Researcher: The target is a Bacillus oxidoreductase of the short-chain dehydrogenase/reductase family, possibly just one domain of it. Its sequence: MNKLKGKIALVTGASRGIGRSIALHLAQAGALVVVHYSKRKEEAESVVDQIKQDGGSAFAISADLSTFNGINKLYAMMVNLFKNI

The starting antibody Fv, numbered sequentially along each chain: VH: EVQLQESGPSLVKPSQTLSLTCSVTGDSISSGNWSWIRKFPGNKLEYMGYIGYSGSTYYHPSLKSRISITRDTSKNQHYLQLSSVTTEDTATYYCANLQSFYWGEGTLVTVSA VL: DIVLTQSPATLSVTPGDSVSLSCRASQSVQILLHWYQQKSHESPRLLIKYATMLQSGIPSRFSGSGSGTDFTLSINSVETEDFGMYFCQQDYSLPYTFGGGTKLEIK

Backbone model:
Amino acid sequence: MNKLKGKIALVTGASRGIGRSIALHLAQAGALVVVHYSKRKEEAESVVDQIKQDGGSAFAISADLSTFNGINKLYAMMVNLFKNI
Amino acid sequence: EVQLQESGPSLVKPSQTLSLTCSVTGDSISSGNWSWIRKFPGNKLEYMGYIGYSGSTYYHPSLKSRISITRDTSKNQHYLQLSSVTTEDTATYYCANLQSFYWGEGTLVTVSA
Amino acid sequence: DIVLTQSPATLSVTPGDSVSLSCRASQSVQILLHWYQQKSHESPRLLIKYATMLQSGIPSRFSGSGSGTDFTLSINSVETEDFGMYFCQQDYSLPYTFGGGTKLEIK
Repeated sequence: MNKLKGKIALVTGASRGIGRSIALHLAQAGALVVVHYSKRKEEAESVVDQIKQDGGSAFAISADLSTFNGINKLYAMMVNLFKNI
Repeated sequence: EVQLQESGPSLVKPSQTLSLTCSVTGDSISSGNWSWIRKFPGNKLEYMGYIGYSGSTYYHPSLKSRISITRDTSKNQHYLQLSSVTTEDTATYYCANLQSFYWGEGTLVTVSA
Repeated sequence: DIVLTQSPATLSVTPGDSVSLSCRASQSVQILLHWYQQKSHESPRLLIKYATMLQSGIPSRFSGSGSGTDFTLSINSVETEDFGMYFCQQDYSLPYTFGGGTKLEIK
């Protein structure tokens, strides 16, 4: 079950609901999951914890996507994060 | 600002239980991974384990028979217990949240007769 | 366990020199490799997270590169405050592991 091994997946709004389920399944498929959240830090960290306990890899990032500044911050972080890959 | 502070005895006798407290301010310990790490003489670092969001724990396999990590969310504290210590457990002990990269100041614990 | 091997063990330099510190992982950690500085009697100080991302408040003379198994911390024009221990750390898989460290010391 490693169809996504070596891949990196950004899941926006991943702290709960559909986003959480997508993050868990992508990690089960072998992806490194970037768990994005806006305000629900505790729930996002719970998703990361669940992924890690299941043997997967993830980390959380926060950004307020309701503002242009928040969207630009997320974009800049993702570009910077993966620039040397 | 999140701050972590270790506390507990600095001297423990062999065969006793090492017990440390991590006090956290500026964030709730009910979420995230709250870890213990130790640094041996000679600067080698060892990840010991964590207590997570649901109270679930992870322990390094080499320590699993001797380690317990617990918490009291009403005090915003988490605790390390390491039983049956020997002089090889002499180290500086840190609490940390490695998801957010917060570290405590560390506390030296010496195991000596 | 993923073993992180740091080299060199000790690096002796004069202030103003530029240096590179190596960290090699025994298997891929993708970008989940972080660099810390630790001076005597202090807690670790995060320099670089996720292989390349400079932590807020860290001088721009520090940079990180690499992904997968081979990682480098670079210091452009070492200053006297930079002497101390440097560790890499992975949080890709449990148990998390640390490199053995590189001591940066004055020549």

What is the site like?

Modeller: The heavy chain faces a polar target helix carrying E42, E45, D49, K52 and Q53. The light chain reaches a hydrophobic patch formed by target strand residues L32 and F59 and helical L81. All structures and binding outcomes here are computed, not measured.

Researcher: Does light Y92S make the binder stick better?

Modeller: No, predicted binding is far worse. This CDR-L3 tyrosine packs against target S57 and hydrogen-bonds to it through the backbone. With serine, the complex cannot be modelled confidently, suggesting that the ring helps seat the loop.

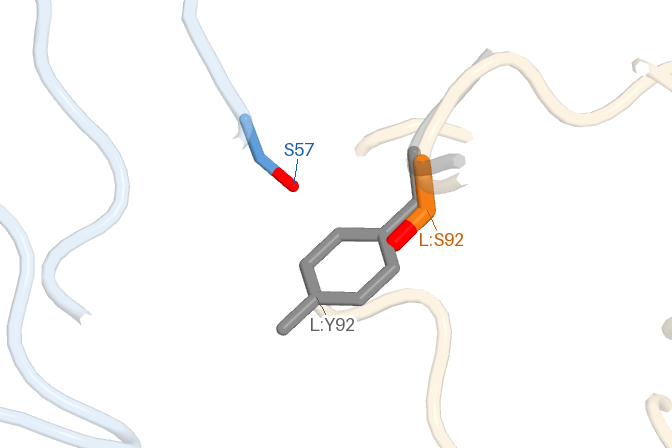
Light Y92S beside target S57, with the old side chain gray, the new one orange and target residues blue. Each close-up shows one of several predicted models, with close polar atoms joined by dashes; some don't hold up in repeat predictions, and the text doesn't count them.

Researcher: Good or bad for binding: light L32P?

Modeller: Good, by prediction, and it enters the parent sequence. Like leucine, this CDR-L1 proline rests on target L32 and F59. Nearby, light I31 gains packing on target I8, and light framework S67 hydrogen-bonds to the backbone of target N84. Proline's restricted backbone may hold the loop in a useful shape.

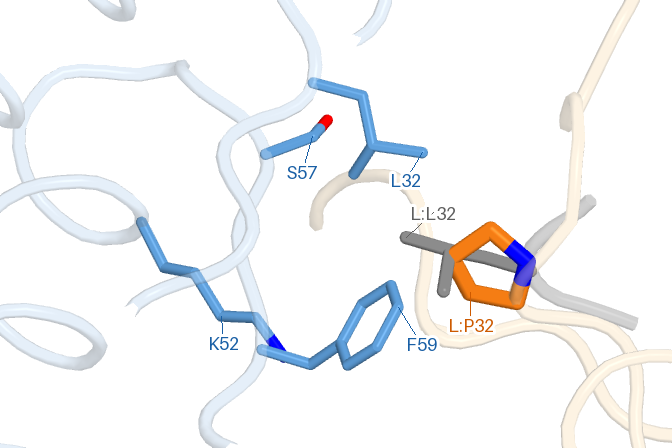
Light L32P with target L32, K52, S57 and F59.

Researcher: Would light Y50F bind better or worse than the parent sequence?

Modeller: Neither; the prediction is about the same, so tyrosine stays. The CDR-L2 ring still lies against target F59 and also reaches L81, while light D91 loses its salt bridge with target K52. The hydroxyl appears dispensable on this hydrophobic patch.

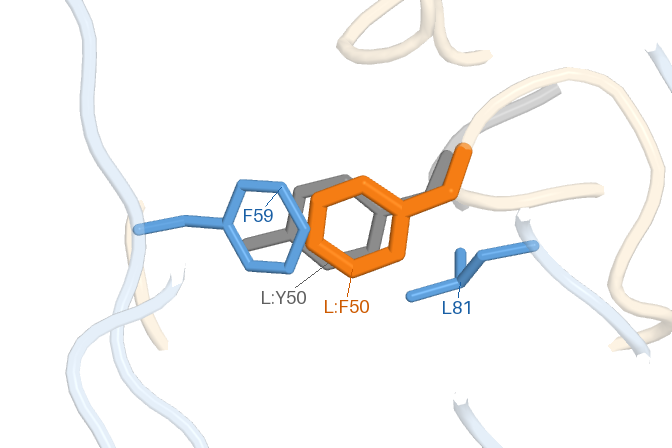
Light Y50F with target F59 and L81.

Researcher: Is light Y96I a gain-of-binding variant?

Modeller: No, it is predicted to be neutral and is not kept. The CDR-L3 tyrosine hydrogen-bonds to target K52, whereas isoleucine makes no lasting contact. That bond apparently adds little.

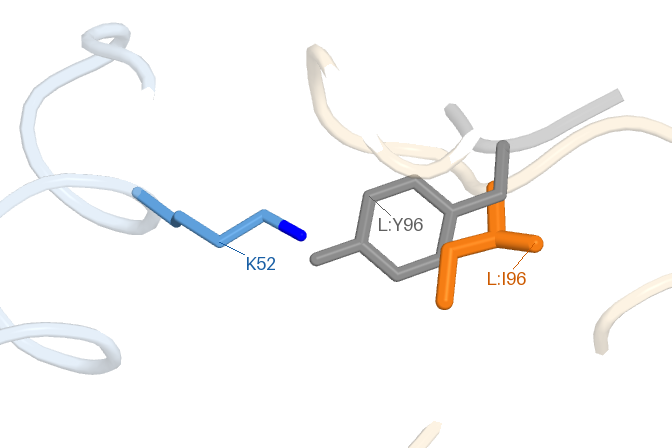
Light Y96I near target K52.

Researcher: Does light Q30Y + I31F + P32W affect binding?

Modeller: It seems to: predicted binding falls sharply, and no reliable arrangement emerges. In the parent sequence, this CDR-L1 stretch fits against target G6, I8, L32, F59, L81 and I85. Three aromatic rings may overcrowd it, though no single change can be blamed.

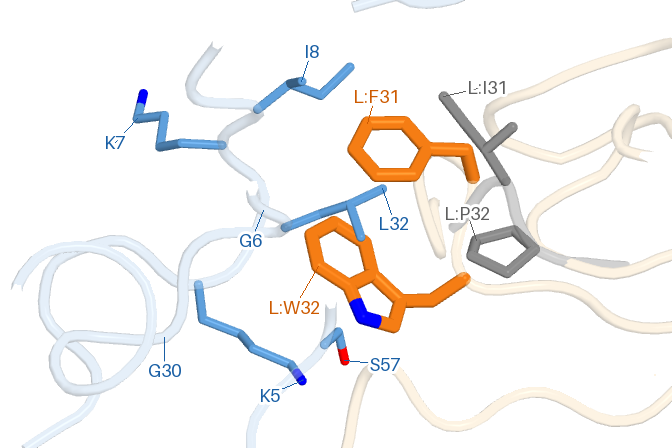
Light I31F and P32W near target G6, K7, I8, L32 and S57.

Researcher: Does heavy Y58F outperform the parent sequence?

Modeller: No, they are modelled as performing alike, and tyrosine stays. This CDR-H2 residue only grazes target Q53, and phenylalanine makes no steady contact, so there is probably little to lose.

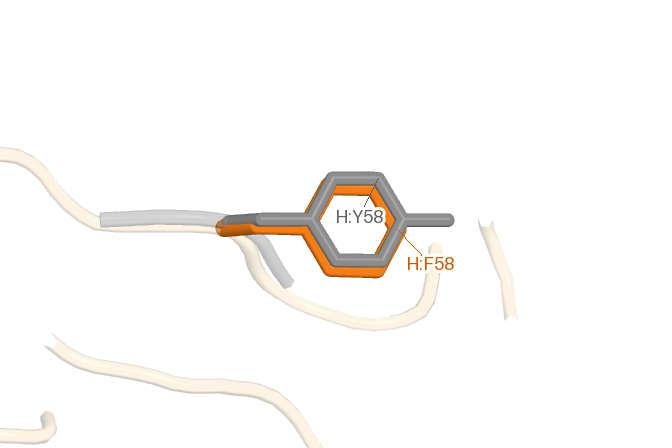
Heavy Y58F, with no target residue close enough to draw.

Researcher: Does heavy Q99R help the binder stick?

Modeller: Yes, predicted binding improves, and the parent sequence takes it on. The CDR-H3 glutamine hydrogen-bonds to target D49. Arginine forms salt bridges with both E45 and D49 and packs against V48. A long, positive side chain suits acids a helical turn apart, which probably outweighs the bonds that light D91 and Y96 lose to target K52.

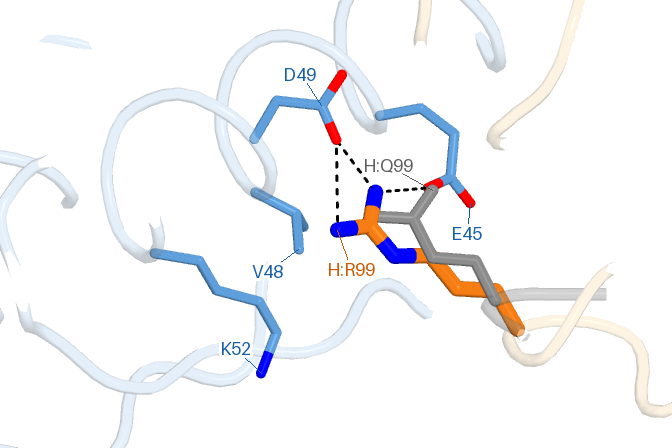
Heavy Q99R with target E45, V48, D49 and K52.

Researcher: Is light Y96W good or bad?

Modeller: Bad; predicted binding drops steeply. Both rings pack on target K52, and other light residues even gain contacts, so the contacts do not explain it. Since isoleucine was tolerated earlier, excess bulk is a plausible cause.

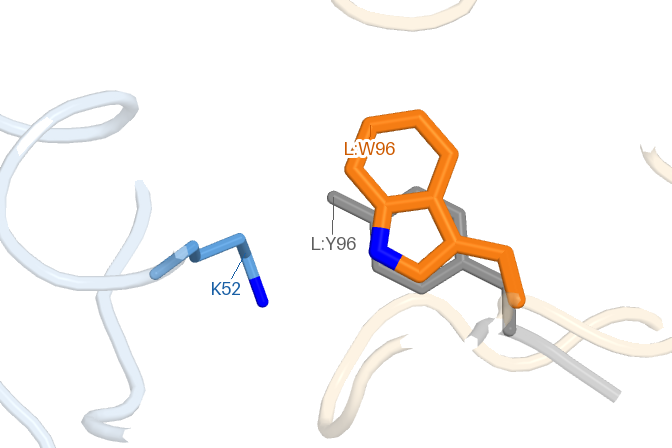
Light Y96W beside target K52.

Researcher: If I order heavy Y53R, should I expect better or worse binding?

Modeller: Worse, the prediction says. The CDR-H2 tyrosine packs on target E42 and S46, with a backbone hydrogen bond to D49. Arginine keeps only the E42 packing and forms no salt bridge, while heavy T57 loses its backbone bond to target Q53. Nearby acids do not guarantee a charge pair.

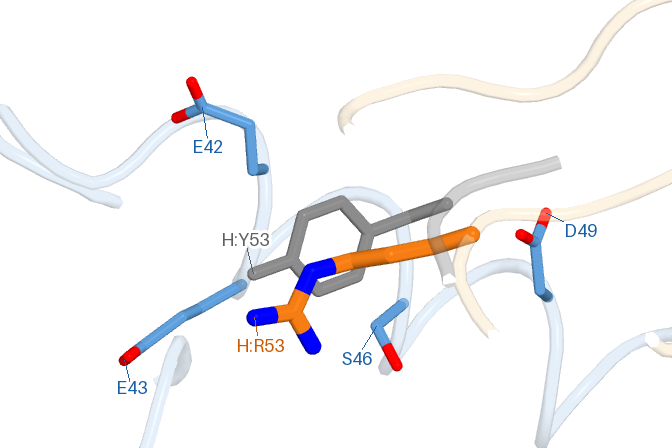
Heavy Y53R with target E42, E43, S46 and D49.

Researcher: Does heavy R99S + light Q30G + light I31F gain binding?

Modeller: No, the predicted loss is large, and the binder's placement becomes uncertain. Serine gives up the charge that pairs with target E45 and D49. Glycine removes a side chain lying on target G6 and L32, and phenylalanine enlarges one fitted against L32, F59 and L81. Any of these could contribute.

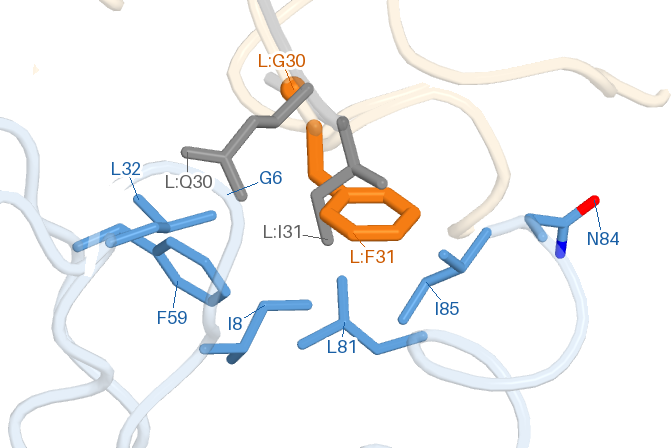
Light Q30G and I31F near target I8, L32, F59, L81 and I85.

Researcher: Does light Y50L affect binding?

Modeller: It doesn't appear to in the prediction, so the parent sequence stands. Leucine covers target F59 and L81 as tyrosine does, suggesting that hydrophobic packing here needs no ring.

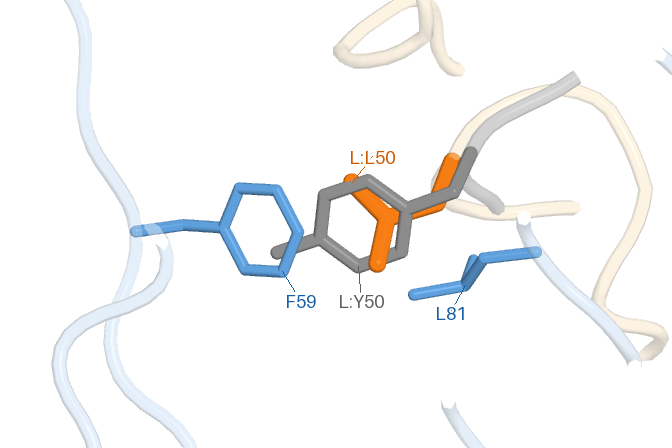
Light Y50L with target F59 and L81.

Researcher: Does light Q30W outperform the parent sequence?

Modeller: No, it is predicted to underperform badly. Glutamine packs on target G6 and L32, and tryptophan extends this to K7, I8 and I85. The wider contact does not explain the loss; perhaps fitting the large ring strains CDR-L1.

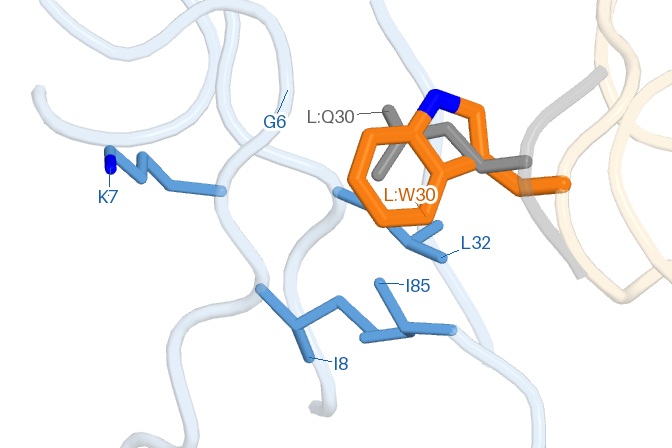
Light Q30W with target G6, K7, I8, L32 and I85.

Researcher: Does heavy N33Y + heavy Y58F + light Y50K stick better?

Modeller: No, predicted binding is worse. In CDR-H1, heavy 33 trades a hydrogen bond to target D49 for packing on E45 and D49, although heavy Y50 and S56 now bond to D49. Light K50 keeps target F59 but loses L81, putting a charge beside a hydrophobic surface. Heavy F58 still just brushes target Q53 and was neutral alone, so the other two changes are likelier causes.

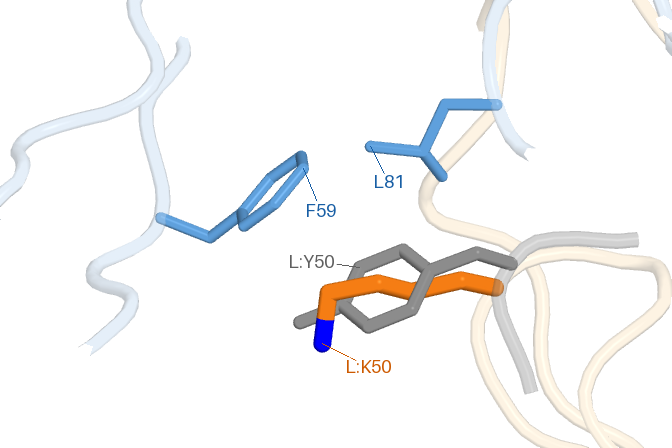
Light Y50K with target F59 and L81.

Researcher: Good or bad: heavy Y53R + heavy F101D + light Y50L?

Modeller: Good; predicted binding improves, and all three join the parent sequence. Heavy R53 only skims target E42, E43 and S46, light L50 packs on F59 without L81, and heavy 101 in CDR-H3 has no stable contact before or after. Heavy G32 gains a backbone hydrogen bond to target E42, and light I31 packs on I8, but heavy R99 leaves V48 and sits near positive K52. Alone, heavy Y53R was worse and light Y50L neutral, so heavy F101D may act indirectly, but no variant isolates it.

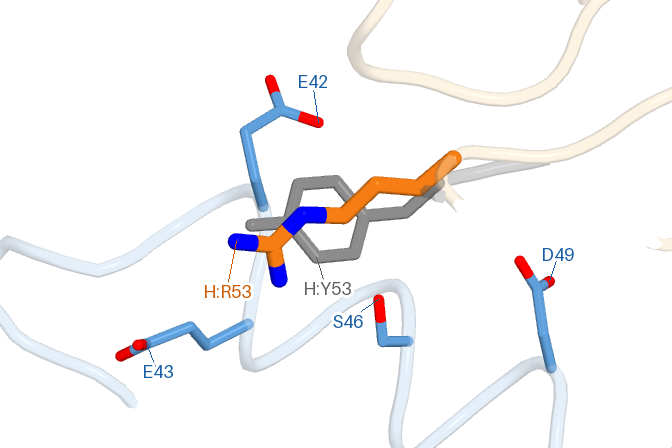
Heavy Y53R near target E42, E43, S46 and D49.

Researcher: Does heavy R53Y bind better or worse than the parent sequence?

Modeller: Neither; predicted binding is similar, and arginine stays. Tyrosine restores packing on target E42 and S46, but heavy G32 loses its bond to E42 and heavy R99 its salt bridge with E45. These may cancel, and the preceding gain does not seem to require heavy R53.

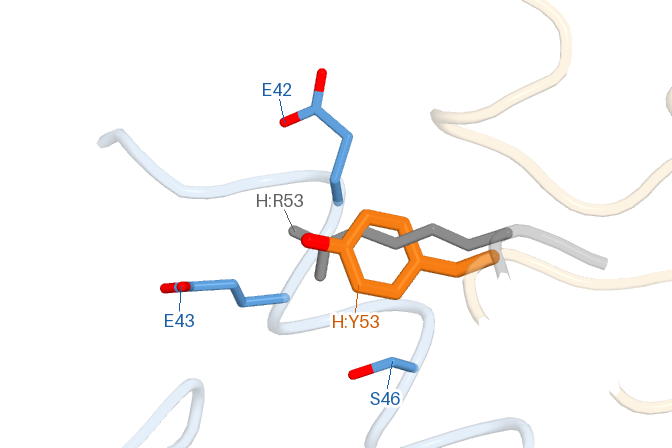
Heavy R53Y with target E42, E43 and S46.

Researcher: Which design is best overall?

Modeller: The one carrying light L32P + Y50L and heavy Y53R + Q99R + F101D. It is predicted to bind far better than the start, with a confidently modelled interface: VH: EVQLQESGPSLVKPSQTLSLTCSVTGDSISSGNWSWIRKFPGNKLEYMGYIGRSGSTYYHPSLKSRISITRDTSKNQHYLQLSSVTTEDTATYYCANLRSDYWGEGTLVTVSA VL: DIVLTQSPATLSVTPGDSVSLSCRASQSVQIPLHWYQQKSHESPRLLIKLATMLQSGIPSRFSGSGSGTDFTLSINSVETEDFGMYFCQQDYSLPYTFGGGTKLEIK

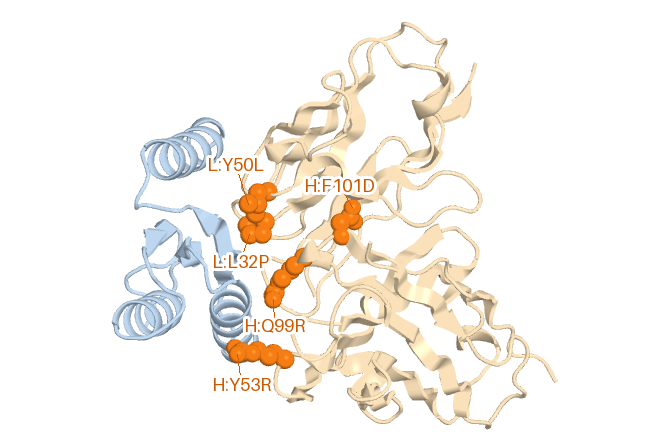
The final complex, with the target pale blue, the binder pale orange and side chains that differ from the start as orange spheres.

Researcher: What does this target want from a binder?

Modeller: On the polar helix, the predictions favor arginine at heavy 99 pairing with target E45 and D49, with heavy N33 retained beside D49. On the hydrophobic patch, they favor proline at light 32, the modestly sized Q30 and I31 beside it, and tyrosine, phenylalanine or leucine at light 50 against target F59. Light Y92 should keep its ring against target S57. Heavy 53 depends on context, with tyrosine tolerated in both settings, and heavy D101 is supported only in combination.

The predictions argue against tryptophan at light 30 or 96 and, less certainly, against crowding CDR-L1 with aromatics or placing lysine at light 50. Extra contacts alone do not ensure better predicted binding.